Reading a nanobody interface on a glycoside hydrolase family 65 domain

The binder in this study covered a surface of short strands and the loops joining them, where valines and isoleucines lie among acidic side chains and exposed backbone. The target was a glycoside hydrolase family 65 C-terminal domain-containing protein from Bacillota, possibly just one domain of it, and the binder was a 125-residue nanobody. All structures and binding outcomes here came from computation, not experiment.

Target sequence: MYRVGLEDILGFRVEKDKLFINPCIPKDWEGYSIRYTYGNAIYNIEVKNPDKVNKGVRKIIADGVVVKEGHINLVGDGVEHFVAVEM

Starting nanobody: EVQLVESGGGLVQPGGSLRLSCAASGVTSSNNFMGWFRQAPGKGREFVATHLIGEVYTRTNYADSVKGRFTISRDNAGNSVYLQMNSLRAEDTAVYYCLFREYDGDSYGSGPPYWGQGTQVTVSS

Predicted structure:
């Protein structure tokens, strides 16, 4: 048995109302983007890899706020949200 | 507890202008969304505009149907939001609701949205 999918490569995991982002990508990728719908809200997630690393997160900025917890709480508030992840 | 007071609605002719105001009290964080949704009779509540103040940046967003006609702004203290509505059309007729949300990095997204009671905008000849 083996695990394959978005969680293992892009590190994108949603558990109930929590979003966890732990990227694991090829070093030469500049990043990636995900447009995720949660209820009537939209989360635009942009991951950037300026230091050309395989994994790790230096900083997550959600709607202009530096996220200090290991996850983002998702809310179906009808708003378009912007999440920037720096590897 | 956050409380919101909306004002500025009214009756206006097509092509006219109105300015809506929403004042928030009980605000505890300088990082927040304020914005406007609207609901026409028999329709769902629809996004109009938001103004985000974050620690790293600010951002405004507009619904496509209002871009170029509506402008969202804040007072200097950041506790009031305004919606300048120009070139009003009949389809802009709705109850306009103020939205407020506070954020910080410790529990991003855990707090509830706060909604005002609504102010009626009617565009009619």
């Amino acid at each position: 048995m083996y695990r394959v999918g978005l969680e293992d490569i892009l590190g994108f995991r949603v558990e109930k109302d929590k979003l966890f982002i732990n990227p694991c990508i090829p070093k030469d990728w500049e990043g990636y983007s995900i447009r995720y719908t949660y209820g009537n809200a939209i989360y635009n997630i942009e991951v950037k890899n300026p230091d050309k690393v395989n994994k790790g997160v230096r900083k997550i900025i959600a709607d202009g706020v530096v996220v200090k917890e290991g996850h983002i709480n998702l809310v179906g508030d009808g708003v378009e949200h912007f999440v920037a992840v720096e590897m | 507890e956050v409380q919101l007071v909306e004002s500025g609605g009214g009756l206006v002719q097509p092509g006219g202008s109105l300015r809506l105001s929403c004042a928030a009290s009980g605000v505890t964080s300088s990082n927040n969304f304020m914005g406007w949704f609207r609901q026409a009779p028999g329709k769902g509540r629809e996004f109009v505009a938001t103004h985000l103040i974050g620690e790293v940046y600010t951002r405004t967003n507009y619904a496509d149907s209002v871009k170029g006609r509506f402008t969202i702004s804040r007072d200097n203290a950041g506790n009031s939001v305004y919606l300048q509505m120009n070139s009003l059309r009949a389809e802009d007729t709705a109850v306009y609701y103020c939205l407020f949300r506070e954020y910080d990095g410790d529990s991003y997204g855990s707090g509830p949205p706060y909604w005002g009671q609504g102010t009626q905008v009617t565009v009619s000849s």

Residues are numbered sequentially along each chain, not by an antibody scheme. In the starting model, the nanobody's CDR2 loop lay along target residues I61 to V66 and reached F82. CDR1 touched the target's D63, V65, V79 and H81, the framework met G78 and V79, and CDR3 extended from A62 across to D77. Every edit was made in the binder, and each trial was built on and compared with the best design so far.

Trial 1. N31->T + Y108->W outperformed the starting design in silico. In CDR3, Y108 had lain against target A62, D63, V67 and I72, with hydrogen bonds to D63 and the N73 backbone. The tryptophan bonded to the backbone of target A62 and D63 and touched V65. Its larger ring, which carries a hydrogen-bond donor, plausibly suited this mix of nonpolar surface and exposed backbone, although the edits were not tested separately. In CDR1, T31 only grazed target V65, where N31 had rested. Elsewhere, binder Y103 gained contact with V65, D106 came near the like-charged target E69, and E55 and G105 lost bonds to the target backbone. Both edits were carried forward.

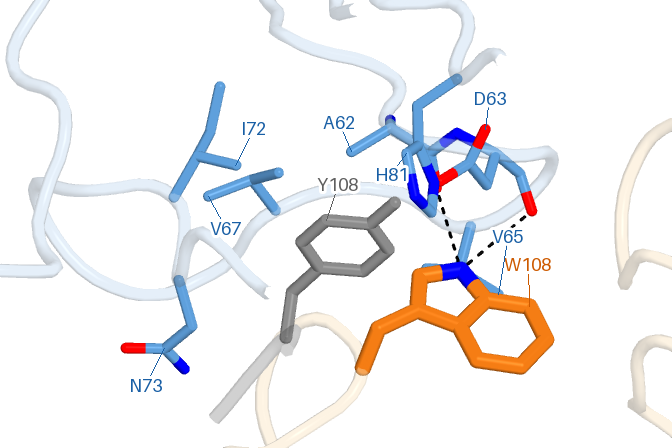
Y108->W beside target A62, D63, V65, V67, I72, N73 and H81, with the old side chain gray, the new one orange and target residues blue. Dashes in these pictures mark polar contacts in a single prediction; some don't hold up in repeat predictions, and the text doesn't count them.

Trial 2. Y57->H + L99->G ranked far lower than the best design so far. Y57 in CDR2 had covered target I61, D63 and G64 and hydrogen-bonded to the G64 backbone, while L99 in CDR3 had only brushed D77 and V79. The variant could not be placed reliably, so its new contacts were unknown. Histidine may have been too short to replace the tyrosine, and glycine may have loosened the base of CDR3.

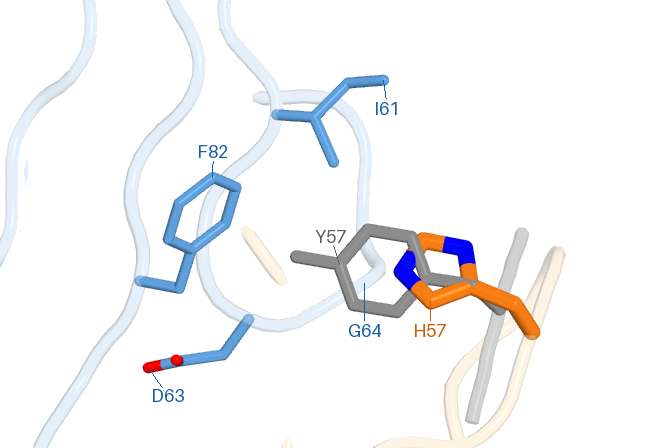
Y57->H near target I61, D63, G64 and F82, with the variant laid onto the earlier pose.

Trial 3. With F33->N + R101->S, computed binding went down sharply. F33 in CDR1 had rested on target D63, V79 and H81, and R101 in CDR3 had lain against V75 while forming a salt bridge with D77. No dependable binding arrangement emerged. Small polar side chains replaced both a hydrophobic contact and a charge pair, and either loss could have been responsible.

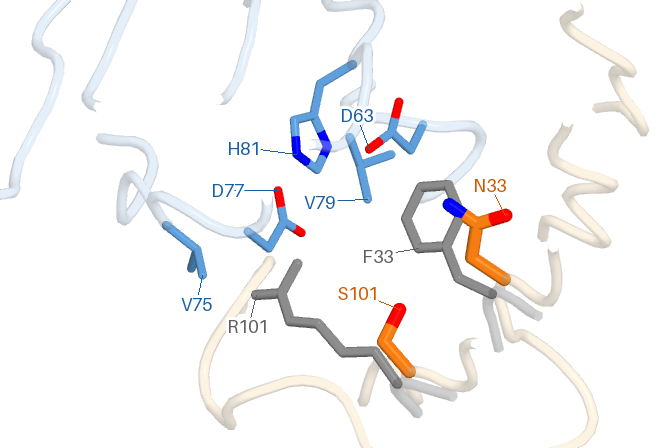
F33->N + R101->S with target D63, V75, D77, V79 and H81.

Trial 4. L52->N + R59->D underperformed badly in silico. These CDR2 residues had leaned on target D63 and F82, respectively, and the model found no convincing placement once they were changed. Aspartate lacks the long arm that arginine can lay against a ring, and it brought negative charge to an already acidic surface, which may have mattered.

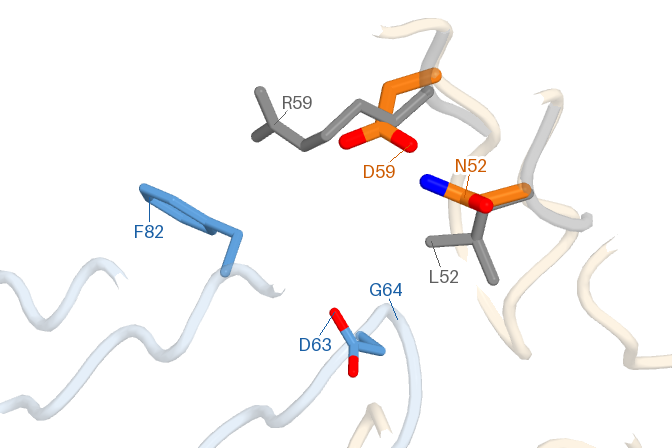
L52->N + R59->D near target D63, G64 and F82, with the variant laid onto the earlier pose.

Trial 5. D106->Q + G109->L, both in CDR3, ranked lower. D106 had sat close to target E69, and G109 had skimmed N73 and V75. Removing a like-charge pairing should help in principle, but the variant's position on the target was uncertain. Any benefit may have been outweighed by fitting a leucine where the loop had a glycine.

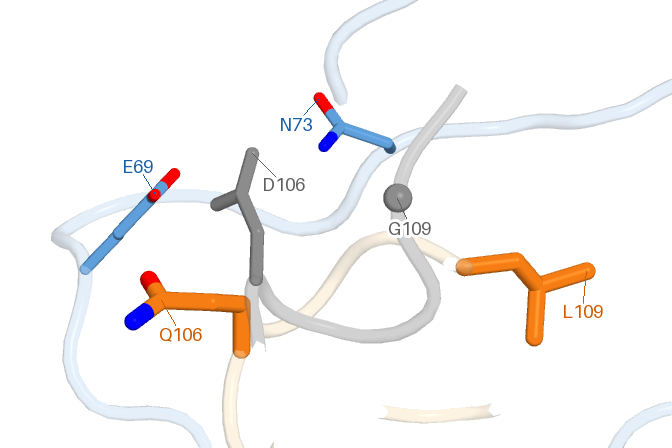
D106->Q + G109->L beside target E69 and N73.

Trial 6. Computed binding fell steeply for L52->F + V56->S. In CDR2, L52 had touched target D63, and V56 had nestled against I61 and G64 while pairing its backbone with that of G64. The new geometry was unresolved. Serine can in principle keep a backbone bond, so lost nonpolar contact or crowding by the phenylalanine seemed likelier causes.

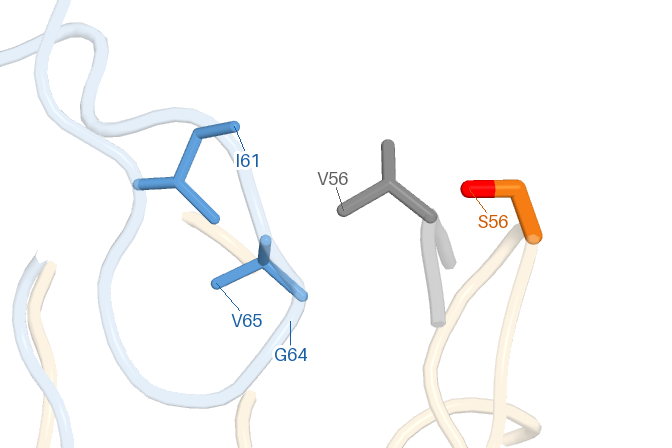
V56->S near target I61, G64 and V65, with the variant laid onto the earlier pose.

Trial 7. T31->R + L52->V underperformed in silico. Binder T31 had made only glancing contact with target V65, and L52 had rested on D63. With no trustworthy model of the complex, the cause stayed open: arginine put a long, charged group beside a hydrophobic residue, while valine shortened the reach toward D63.

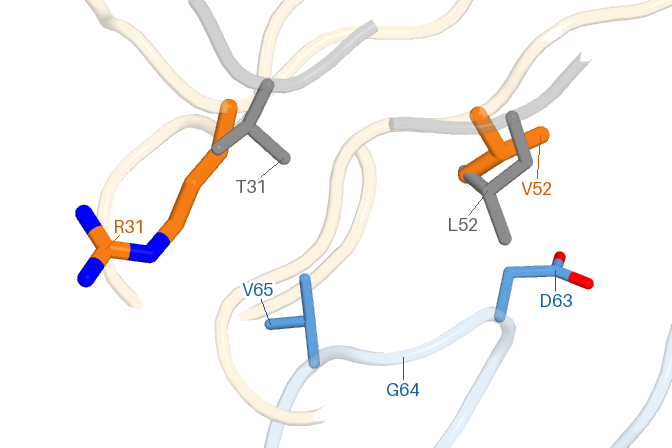
T31->R + L52->V with target D63, G64 and V65.

Trial 8. G54->L + R59->K ranked much lower. G54 in CDR2 had lain at the edge of target D63 and G64, and R59 against F82. The variant did not settle convincingly on the target. Lysine kept the charge but lacked arginine's flat guanidinium group, and leucine may have strained a turn that relied on glycine's flexibility.

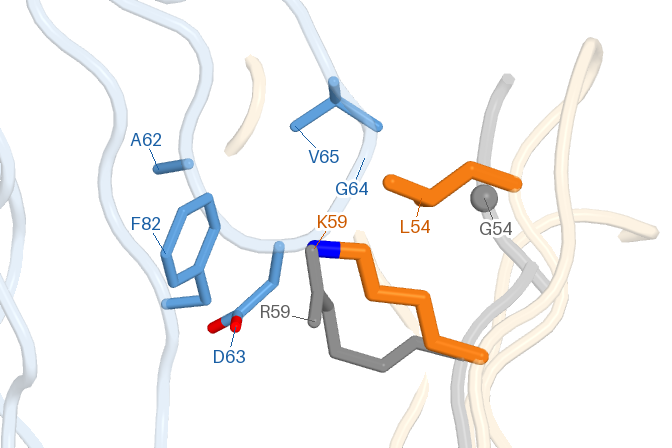
G54->L + R59->K near target A62 to V65 and F82, with the variant laid onto the earlier pose.

Trial 9. For G54->H + Y57->V, computed binding went down by a wide margin. Binder G54 had lightly touched target D63 and G64, and Y57 had covered them and I61, bonding to the G64 backbone. The new contacts could not be established. The pair added bulk where there had been none and removed a ring and its hydroxyl, so either edit could have spoiled the fit of CDR2.

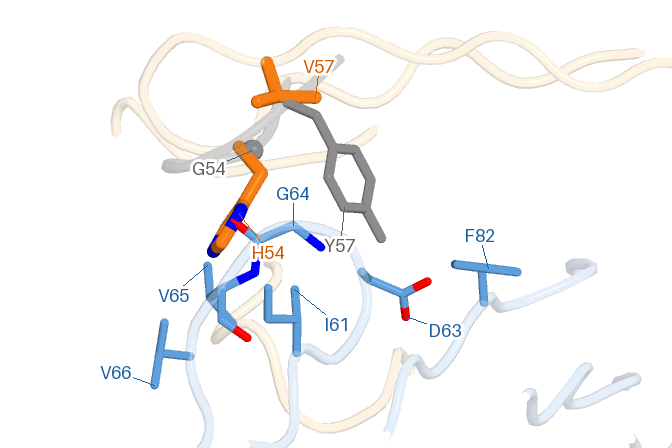
G54->H + Y57->V near target I61, D63 to V66 and F82, with the variant laid onto the earlier pose.

Trial 10. F33->L + Y103->I ranked higher. In CDR1, L33 kept the contact with target V79 but gave up those F33 had made with D63 and H81. In CDR3, I103 lay against target V65, as the tyrosine had. Binder T31 closed onto V65, E55 and G105 regained their bonds to the backbone of target V66 and K68, and D106 was no longer close to E69. Binder W108 lost its V65 contact and its bond to the D63 backbone. Smaller aliphatic side chains may have let the surrounding loops seat better, though neither edit could be credited alone. Both joined the best design so far.

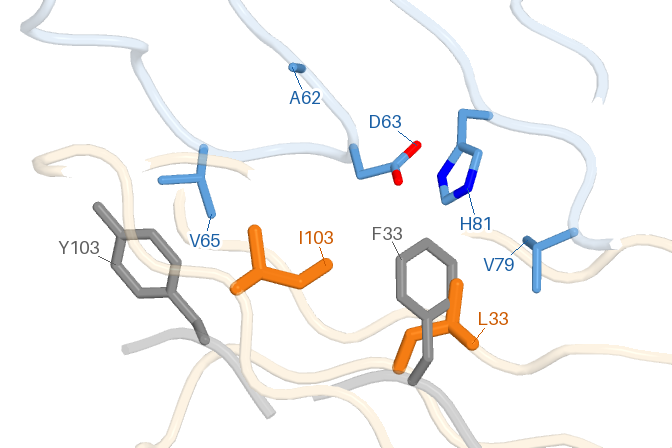
F33->L + Y103->I with target A62, D63, V65, V79 and H81.

Trial 11. E55->H + Y57->F underperformed heavily in silico. E55 in CDR2 had touched target V65 and bonded to the backbone of G64 and V66, while Y57 had also bonded to G64. The prediction gave no firm placement. Phenylalanine kept the ring but dropped the hydroxyl, so the pair may have disrupted the hydrogen bonding along this target loop.

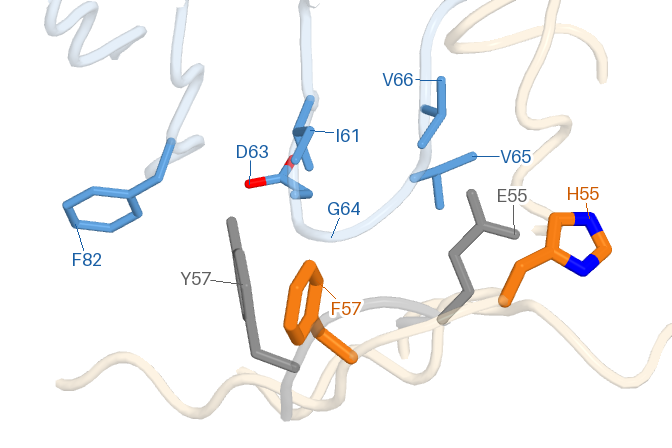
E55->H + Y57->F beside target I61, D63 to V66 and F82.

Trial 12. T50->I + R59->I sent computed binding far down. In CDR2, T50 had met target V79 and R59 had met F82. Isoleucine might seem a good partner for both, yet no credible complex was obtained. Shape and reach perhaps mattered more here than hydrophobicity alone.

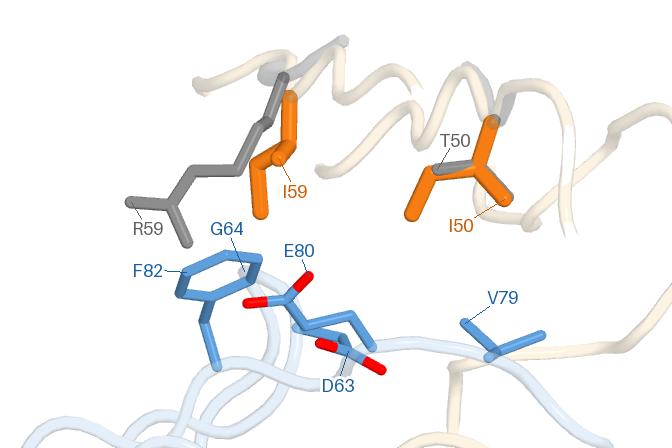
T50->I + R59->I near target D63, G64, V79, E80 and F82, with the variant laid onto the earlier pose.

Trial 13. L52->E + G105->P ranked far lower. L52 in CDR2 had rested on target D63, and G105 in CDR3 had formed a backbone hydrogen bond with K68. The variant's orientation was left in doubt. Glutamate could have been repelled by D63, while proline, which is rigid and has no backbone NH, could have broken the pairing with K68.

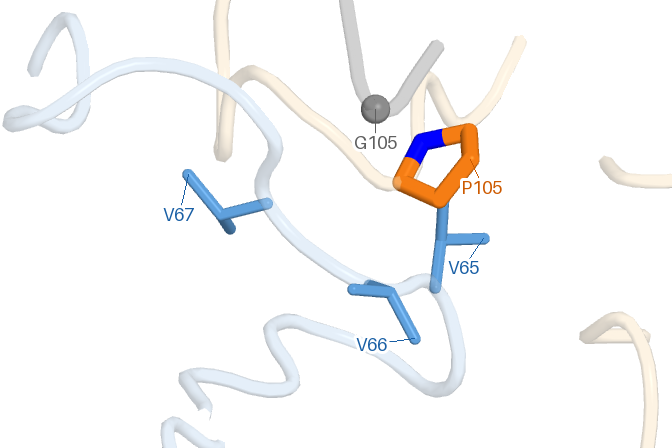
G105->P near target V65, V66 and V67, with the variant laid onto the earlier pose.

Trial 14. In silico, Y57->F + G109->F underperformed by a large margin. Binder Y57 had bonded to the target's G64 backbone, and G109 had brushed N73 and V75. Again the model could not position the binder with confidence. Two trials containing Y57->F had now ranked far lower, hinting that the hydroxyl mattered, but each included another potentially disruptive edit.

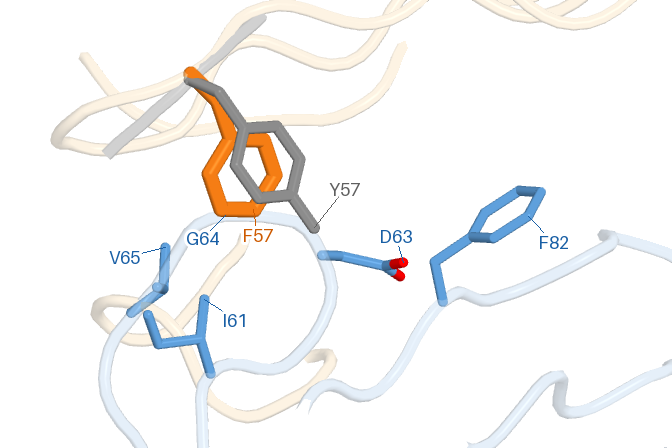
Y57->F near target I61, D63, G64, V65 and F82, with the variant laid onto the earlier pose.

Trial 15. Computed binding dropped greatly with G109->D + S110->M. Both CDR3 residues had grazed target N73, and G109 also V75. D109 still only grazed N73, while M110 reached target H81. Meanwhile, binder R101 lost close contact with target D77, G105 its bond to K68, and W108 its contact with Y43. The new contact apparently came at the cost of disturbing the rest of CDR3.

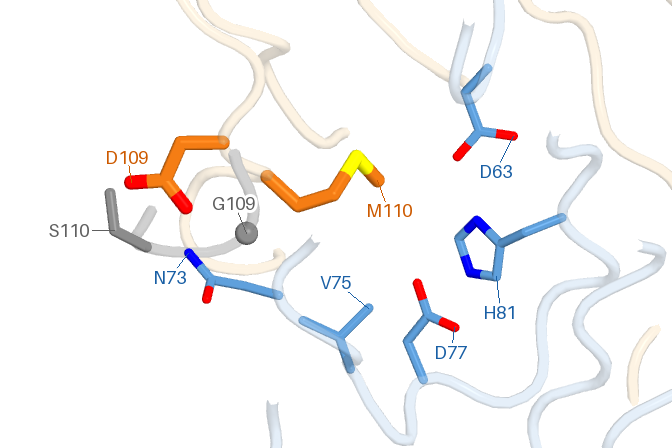
G109->D + S110->M with target D63, N73, V75, D77 and H81, with the old binder laid onto the new pose.

Trial 16. S29->F + L52->I outperformed the best design so far in silico. Position 29 in CDR1 made no consistent contact with the target before or after, and I52 in CDR2 rested on target D63 just as leucine had. The contacts did not explain the gain, which might have reflected subtle changes in loop shape. Both edits were kept.

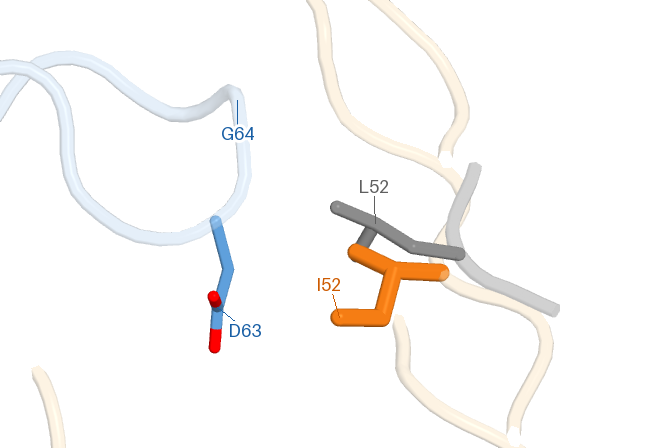
L52->I beside target D63 and G64.

Trial 17. T50->S + R101->N ranked much lower. T50 in CDR2 had pressed against target V79, which serine, a methyl group smaller, scarcely reached. R101 in CDR3 had lain against target V75 and D77 and formed a salt bridge with D77, whereas the short, neutral asparagine only brushed D77. Binder W108 also lost contact with target V67. As in trial 3, losing the salt bridge was a plausible cause, though not an isolated one.

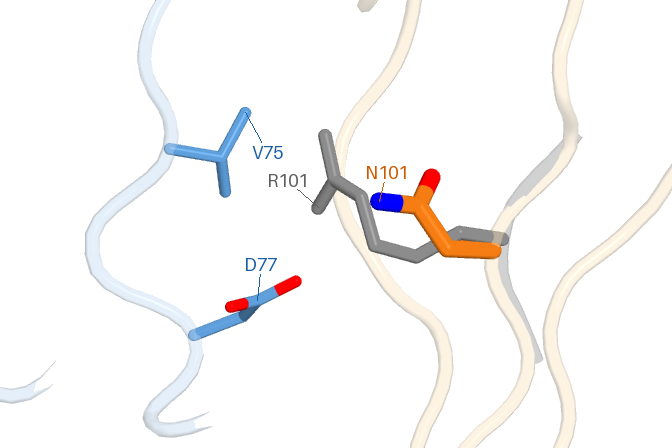
R101->N beside target V75 and D77.

Trial 18. S107->G + W108->D brought a large fall in computed binding. In CDR3, S107 had only skimmed target E69 and N73, but W108 had nestled among Y43, A62, D63, V67, I72 and H81, bonding to A62 and N73. The variant had no reliable placement. Aspartate probably left this largely nonpolar hollow unfilled while putting a like charge beside target D63.

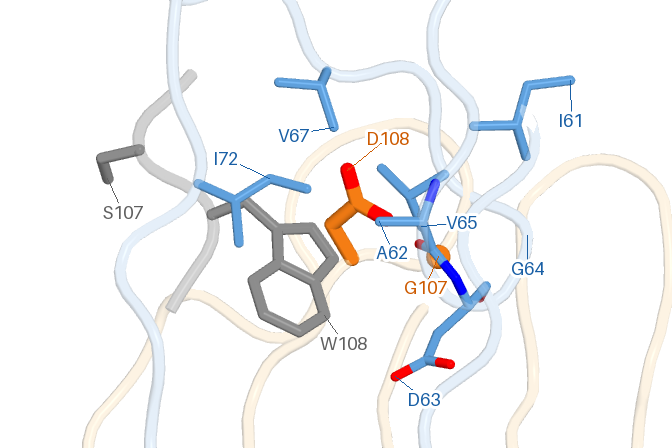
S107->G + W108->D near target I61 to V65, V67 and I72, with the variant laid onto the earlier pose.

Trial 19. G54->L + S110->N underperformed severely in silico. G54 in CDR2 had lightly touched target D63, G64 and V65, and S110 in CDR3 had lightly touched N73. The new arrangement could not be trusted. Together with trials 8 and 9, this suggested that position 54 needed glycine for its turn more than for any contact.

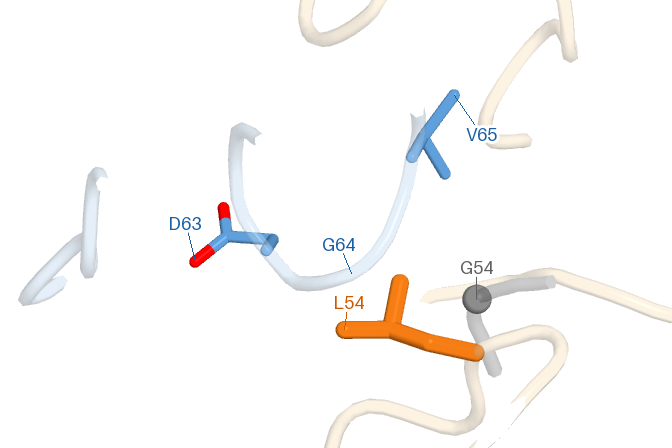
G54->L beside target D63, G64 and V65.

The best design overall was the one from trial 16, carrying S29->F + N31->T + F33->L + L52->I + Y103->I + Y108->W. It ranked far higher than the starting nanobody, although its predicted interface was only moderately confident.

Final nanobody: EVQLVESGGGLVQPGGSLRLSCAASGVTFSTNLMGWFRQAPGKGREFVATHIIGEVYTRTNYADSVKGRFTISRDNAGNSVYLQMNSLRAEDTAVYYCLFREIDGDSWGSGPPYWGQGTQVTVSS

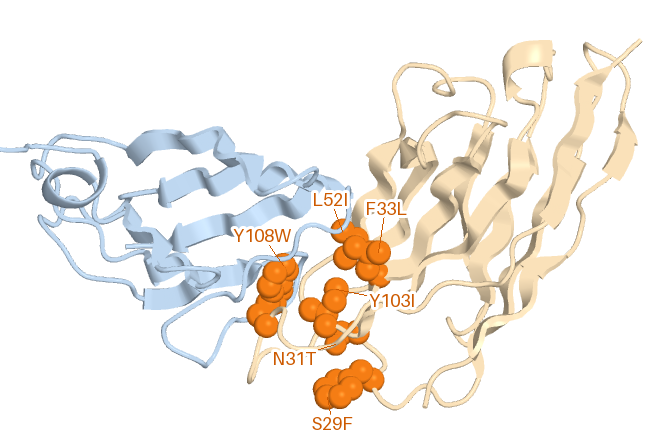
The whole final complex, with the target pale blue, the binder pale orange and side chains that differ from the start as orange spheres.

What did this target want from a binder? Because edits came in pairs, the preferences at single positions remain inferences. In CDR3, the predictions favored a large aromatic residue at 108, with tryptophan filling the hollow around target A62, V67 and I72, and arginine at 101 to pair with target D77. In CDR2, they favored keeping E55, V56 and Y57 hydrogen-bonded to the target backbone at G64 and V66, with R59 against F82 and leucine or isoleucine at 52 against D63. Modest side chains suited the exposed target valines: binder T31 and I103 on V65, and L33 and T50 on V79, supported by framework F37.

The predictions disfavored replacing binder glycines 54, 105 and 109, shortening the side chains at 57, 59, 101 and 108, and adding acidic residues near the target's own. Light contact did not make a position free to change, and the modelled interface fared best with conservative edits that preserved its backbone pairing and salt bridge.